# Mutating a minibinder against a TlpA family disulfide reductase

The binder covered a mixed surface on a TlpA family protein disulfide reductase from Calditrichota: a largely hydrophobic patch around a Trp-Cys-Gly-Pro-Cys motif, bordered by loops and charged side chains.

Target sequence: MKARLILILLLTCWYFLGPAANSFADWVGTPAPDFSLKTIGNQTQIALKDYRGKAVLLDFWASWCGPCKASLPQLQKLEAEYPGLKVLAVSIDDERKNALEFMKRLNLDLTALYDENKKVAETYRVEAMPSALLIDRQGVVRYTLSGYSEKRLQELKTEIEKLTKNH

Starting binder, 74 residues: SERERMERFLLQNGFSPFQTRIFIGMLKAQKKDGLSDEEMKENARDFFESVTKSEEVLQAFLRNWGDYMKIFDQ

Predicted complex (target, then binder):
Amino acid sequence: MKARLILILLLTCWYFLGPAANSFADWVGTPAPDFSLKTIGNQTQIALKDYRGKAVLLDFWASWCGPCKASLPQLQKLEAEYPGLKVLAVSIDDERKNALEFMKRLNLDLTALYDENKKVAETYRVEAMPSALLIDRQGVVRYTLSGYSEKRLQELKTEIEKLTKNH
Amino acid sequence: SERERMERFLLQNGFSPFQTRIFIGMLKAQKKDGLSDEEMKENARDFFESVTKSEEVLQAFLRNWGDYMKIFDQ
């Protein structure tokens, strides 16, 4: 009895002091939290759940994010290459106009959403920029990506192919 | 710690807690991805221009760059 109680207390203490169990990568294998946001341009309401049946690449960005200048055009190319893929590009800018101007400067046509109060980014535990989650047709997260590099882009493309191919 | 000193500097100069966390996470990811100090400083400039619009604040940050980057060597 006492030894089992001590072991339980030590295990709970370990969990409290252990590595962050709720990191961004821990989304893999779990349902993506639902949300509804407006587009930055015409303020059309978009809900994540409306995209069941497609693979979704959910990307978090901001106009002050230097690497996002390189990553967003690549995500647009991926969307064009894979018809079963939808990209939702969520801006965490403080002002919607800055997000809109950034998209225009880069000549981007992606569906860009505005997370005005940062609640969607907080719910998803976004820790860096750019950050993305690849969500399957049933709404389950299958891959997460933080930062941008050619290696990360190739890994992302491989994962998209797994979700969009009829092999 | 140097991390706490950087966090305090950013918060005192108009960064929200959320922006502070994201900025530090961005520096960590960029360092891990092998960006040069020059590239990382240019990305930091873009961030500071969005938040503070103060060249003096940016230059104060950059003067401590070497010390701040030691956070990510651990």

The binder's second helix laid Phe18 against target Ile92, Lys118, Ala121 and Glu122, and Ile22 against target Trp64, Val126, Glu127 and Met129. From its third helix, Phe47 and Ser50 also met target Trp64. Binder Arg21, Asp33 and Asp46 formed salt bridges with target Glu122, Arg152 and Lys69, respectively.

All structures and binding outcomes here were computed rather than measured. Each binder mutant was made from, and compared with, the best design so far, called the reference.

## Q19D/A29N

Predicted affinity rose with Q19D/A29N, and this mutant became the reference. Ala29 had only grazed target Gly147, whereas Asn29 rested on it and hydrogen-bonded to target Ser146. Asp19 traded a hydrogen bond to target Asp94 for a meeting of like charges. Asn29 therefore seemed the likelier source of the gain, though neither mutation was tested alone.

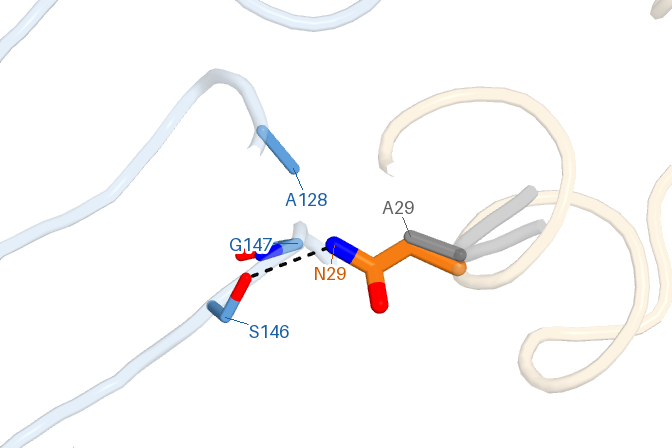
A29N beside target Ala128, Ser146 and Gly147, with the old side chain gray, the new one orange and target residues blue. Dashes in these pictures mark polar contacts in a single prediction; some don't hold up in repeat predictions, and the text doesn't count them.

## I22V/N29V/K32E/E49L

I22V/N29V/K32E/E49L left predicted affinity about level and was not kept. Glu32 replaced a like-charge pairing with a salt bridge to target Arg152, while Val29 gave up the hydrogen bond to target Ser146, so the effects may have cancelled. Val22 retained isoleucine's contacts, and position 49 stayed off the target.

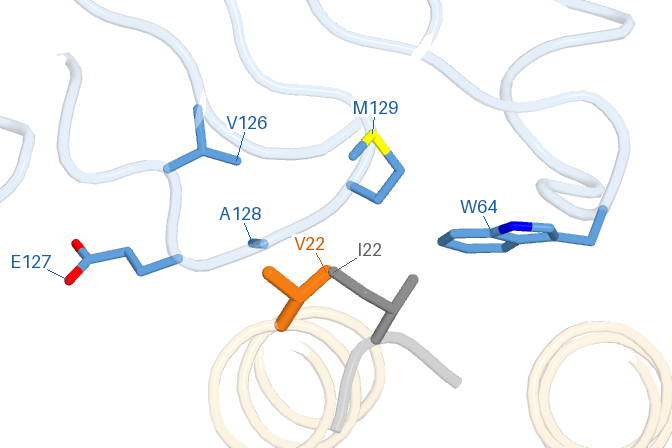
I22V with target Trp64, Val126, Glu127, Ala128 and Met129.

## N29Q

By the model, N29Q made the design less likely to bind, so Asn29 stayed. Glutamine still touched target Gly147 and hydrogen-bonded to target Ser146, through that residue's backbone. With the amide chemistry preserved, the extra methylene may have fitted poorly against this strand.

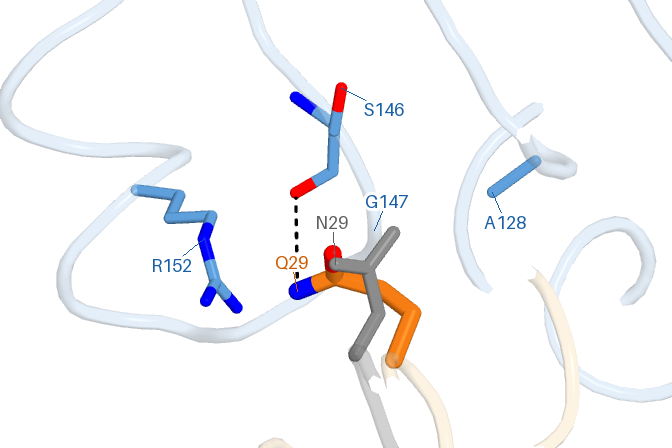
N29Q near target Ala128, Ser146, Gly147 and Arg152.

## I22L/M26F/D33R/D46E

With I22L/M26F/D33R/D46E, predicted affinity fell sharply, and the reference stood. Phe26 reached target Pro67 but lost methionine's contacts with target Ala128 and Met129, and Arg33 broke the salt bridge to target Arg152. Leu22 and Glu46 both settled on target Trp64, the leucine leaving target Val126. The rigid ring and the reversed charge were plausible causes, but neither was isolated.

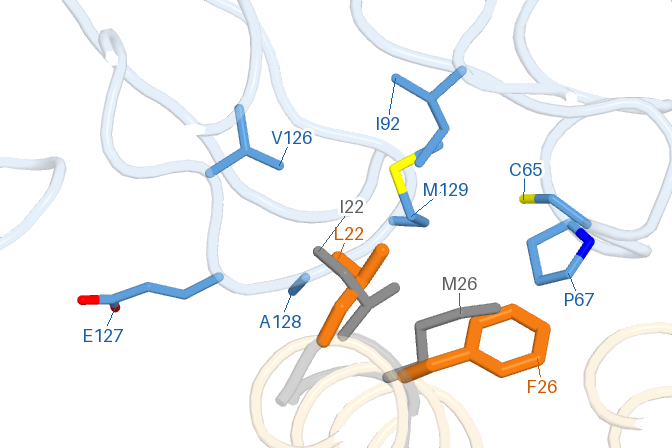
I22L and M26F among target Cys65, Pro67, Ile92 and Val126 through Met129.

## F15A

F15A raised predicted affinity and was carried forward. Neither side chain at this loop position had lasting contact with the target, but binder Ile22 and Val51 now leaned on target Trp64. Removing the ring may have let the helices settle differently.

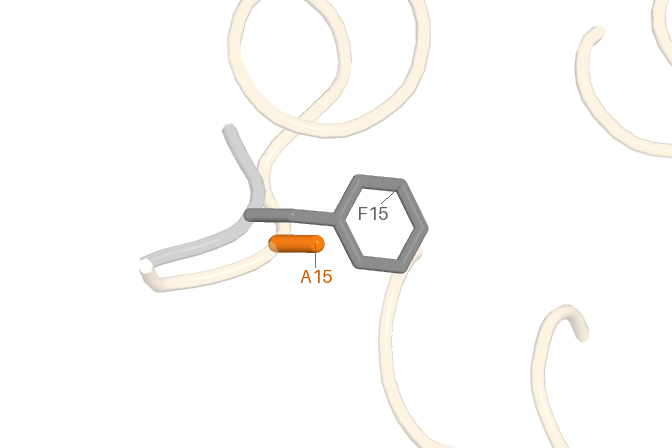
F15A in a binder loop, with no target residue near enough to draw.

## I22Y/G25L/N29M/V51L

The I22Y/G25L/N29M/V51L mutant was far less likely to bind, by the model, and was dropped. Tyr22 hydrogen-bonded to the backbone of target Val126, and Leu25 met target Glu127. However, Met29 lost the hydrogen bond to target Ser146, Leu51 left target Trp64, and binder Phe18 came off target Ala121 and Glu122. Added bulk may have displaced the second helix.

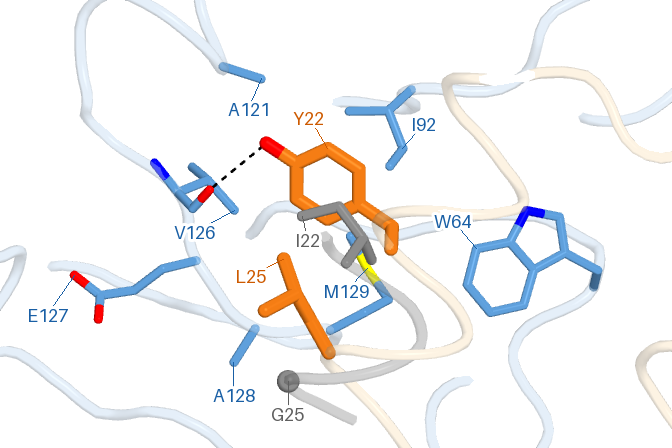
I22Y and G25L with target Trp64, Ile92, Ala121 and Val126 through Met129.

## I22V

On its own, I22V made little difference to predicted affinity, and the reference kept Ile22. Valine covered the same target residues, Trp64 and Val126 through Met129, suggesting that isoleucine's extra carbon was dispensable.

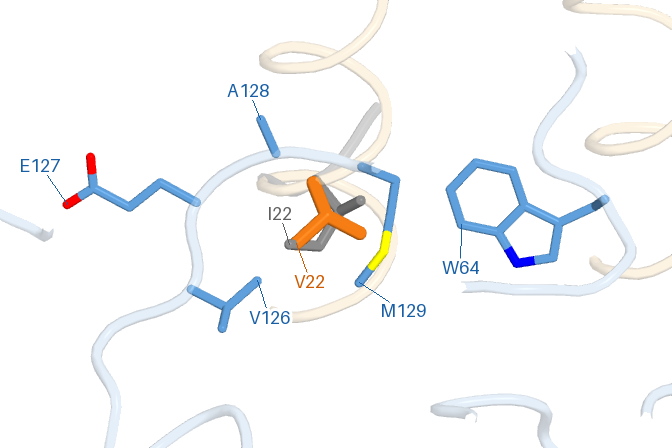
I22V against target Trp64 and Val126 through Met129.

## R3E/M26Y/N29K/N43R

R3E/M26Y/N29K/N43R brought a large fall in predicted affinity and was discarded. Tyr26 hydrogen-bonded to the backbone of target Gly66 but abandoned target Cys65, Ala128 and Met129. Lys29 lost the hydrogen bond to target Ser146, Arg43 rested on target Pro67, and position 3 remained outside the interface. A ring at 26 again looked a poor substitute for methionine, though the other mutations clouded that inference.

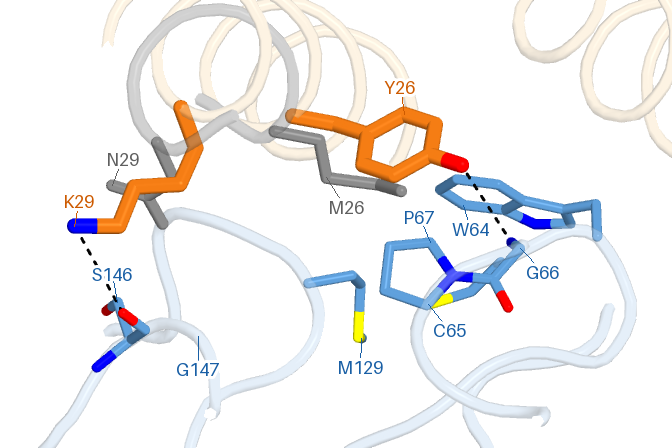
M26Y and N29K near target Trp64 through Pro67, Met129, Ser146 and Gly147.

## F18L/I22V/N43Y/V51K

The model rated F18L/I22V/N43Y/V51K more likely to bind, making it the new reference. Leu18 and Val22 preserved their predecessors' contacts. Tyr43 lay against target Gly66 and Pro67, which asparagine had only brushed. Lys51 left target Trp64 for a salt bridge with target Asp94, despite the nearby positive charge of target Lys118. Aromatic rings pack well on proline, so either third-helix mutation could have helped, but their effects were not separated.

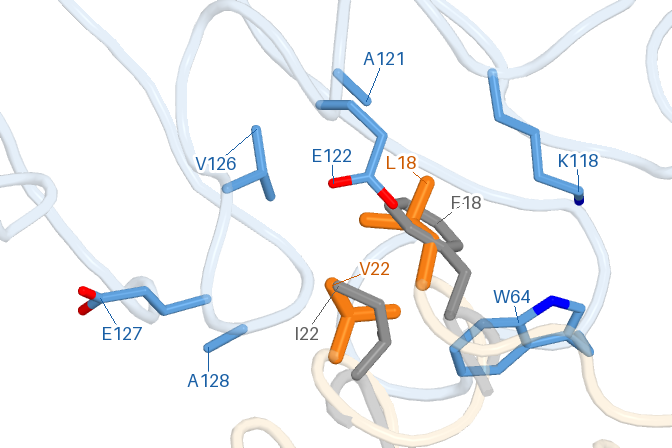
I22V and F18L with target Trp64, Lys118, Ala121, Glu122 and Val126 through Ala128.

## S16E

Predicted affinity held about steady with S16E, which was not adopted. Like serine, this loop glutamate touched target Lys118, and it added a salt bridge there. It also approached target Asp94, whose repulsion may have offset the attraction.

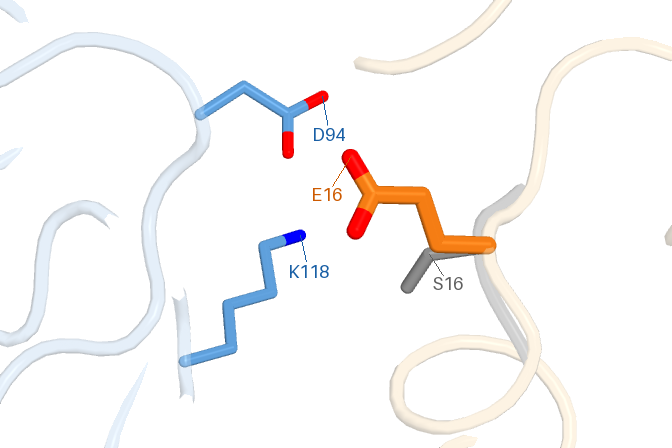
S16E near target Asp94 and Lys118.

## D33L

D33L was about as likely to bind as the reference, by the model, and Asp33 remained. Leucine gave up the salt bridge to target Arg152 and only skimmed target Tyr148 and Ser149. That bridge apparently contributed little, as is common for ion pairs exposed to water.

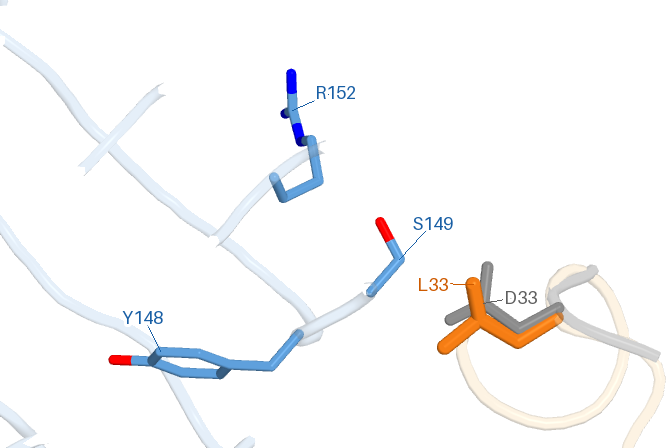
D33L beside target Tyr148, Ser149 and Arg152.

## D19E/Y43K

After D19E/Y43K, predicted affinity fell steeply, so neither mutation was kept. Glu19 stayed near target Asp94 and touched target Lys118, but without the salt bridge that Asp19 made to that lysine. Lys43 lost tyrosine's contact with target Gly66 and Pro67. Either loss could have mattered.

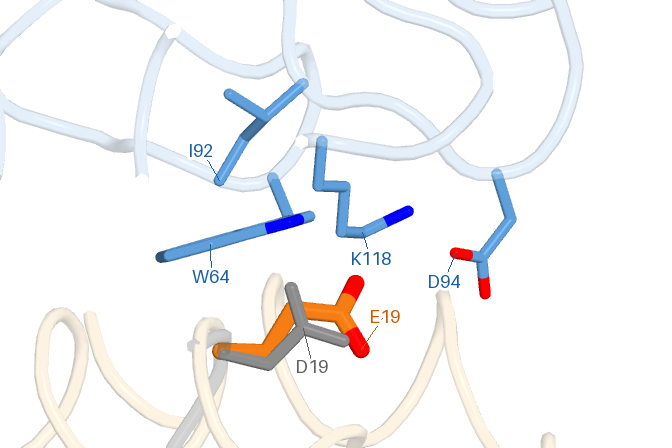
D19E with target Trp64, Ile92, Asp94 and Lys118.

## V22L/K51L

V22L/K51L lowered predicted affinity, leaving the reference unchanged. Leu51 forfeited the salt bridge to target Asp94 and found no other partner. Leu22 extended to target Ile92 while binder Leu18 withdrew from target Ile92 and Ala121, hinting at crowding between neighbors. The cost could not be assigned to one mutation.

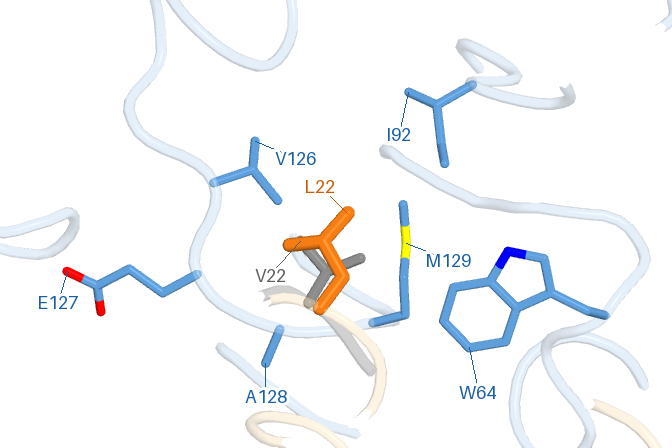
V22L among target Trp64, Ile92 and Val126 through Met129.

## D46N

D46N scarcely moved predicted affinity and was set aside. In the reference, Asp46 had only glancing contact with target Trp64 and Lys69, so there was probably little to lose by removing its charge. Asn46 rested on target Trp64 without evident benefit.

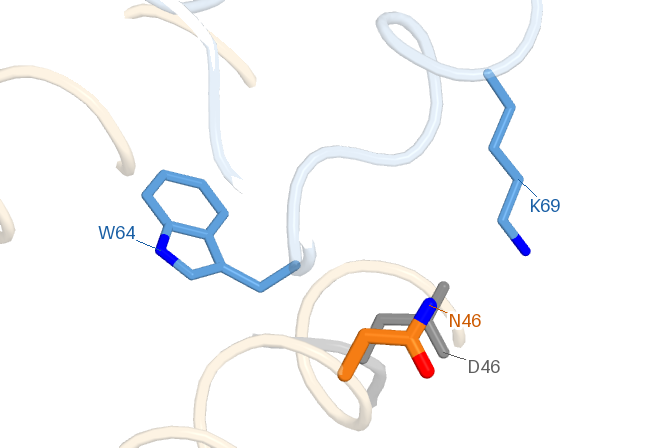
D46N near target Trp64 and Lys69.

## M26R

By the model, M26R left the design much less likely to bind, and Met26 was retained. Methionine had nestled against target Trp64, Cys65, Pro67 and Met129, of which arginine kept only the proline. Binder Phe23 also left target Trp64. This single mutation suggested that the hydrophobic patch accommodated a charged side chain poorly.

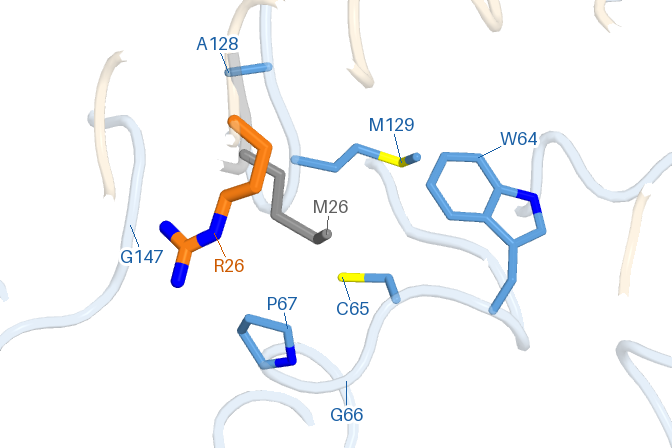
M26R with target Trp64 through Pro67, Ala128, Met129 and Gly147.

## A15F/L18F/V22I/N29R

Predicted affinity fell far below the reference with A15F/L18F/V22I/N29R, which was rejected. Positions 15, 18 and 22 reverted to their starting residues with largely unchanged contacts, although this undid the favorable F15A. Arg29 hydrogen-bonded to the backbone of target Ser146 but brought positive charge close to target Arg152. Its length and charge may have compounded the return of Phe15.

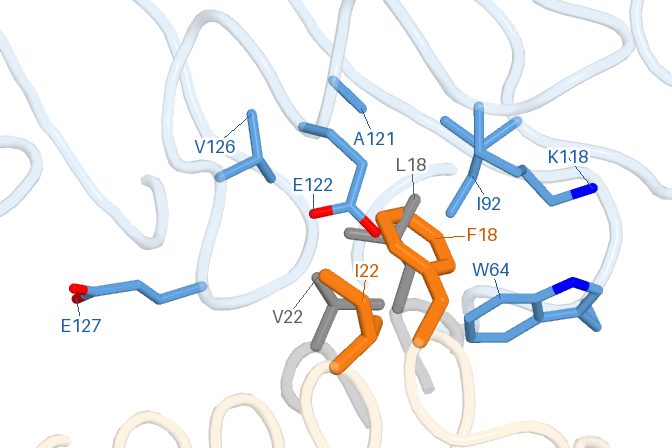
V22I and L18F near target Trp64, Ile92, Lys118, Ala121, Glu122, Val126 and Glu127.

## Q19D/A29N/F15A/F18L/I22V/N43Y/V51K

The best design overall carried these seven mutations. By the model, it was far more likely to bind than the start, and its interface was predicted with confidence.

Final binder: SERERMERFLLQNGASPLDTRVFIGMLKNQKKDGLSDEEMKEYARDFFESKTKSEEVLQAFLRNWGDYMKIFDQ

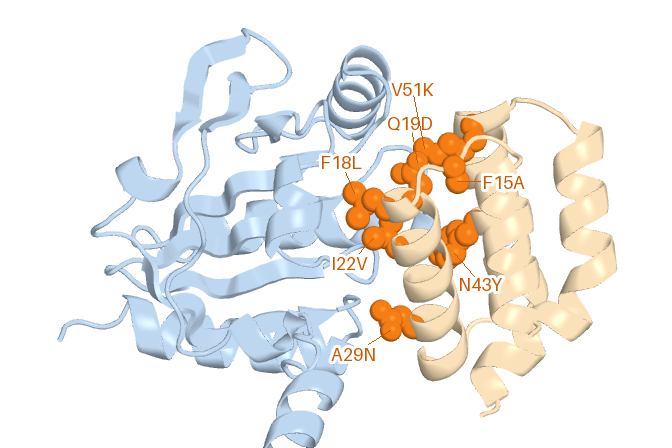
The final complex, with the target pale blue, the binder pale orange and side chains that differ from the start as orange spheres.

## What the predictions favored

The predictions favored a compact hydrophobic face on the binder's second helix. Flexible Met26 suited the patch around target Trp64, Cys65, Pro67 and Met129. Valine or isoleucine served at 22, and leucine or phenylalanine at 18 covered target Ile92 and Ala121. Binder Phe23, Phe47 and Ser50 also lined target Trp64, and binder Arg21 paired with target Glu122, though these were never varied.

Around that core, the favored binder placed a short hydrogen-bonding Asn29 at target Ser146, an aromatic Tyr43 on target Gly66 and Pro67, and charged Asp19 and Lys51 opposite target Lys118 and Asp94, respectively. Each arrived with other mutations, whereas a small residue at binder position 15 helped on its own.

The predictions argued against arginine at binder position 26 and glutamine at 29. Less certainly, because the evidence came from combinations, they disfavored rings at 26, other long side chains at 29, and leucine or tyrosine at 22. Adding a salt bridge at 16 or removing the one at 33 made little predicted difference.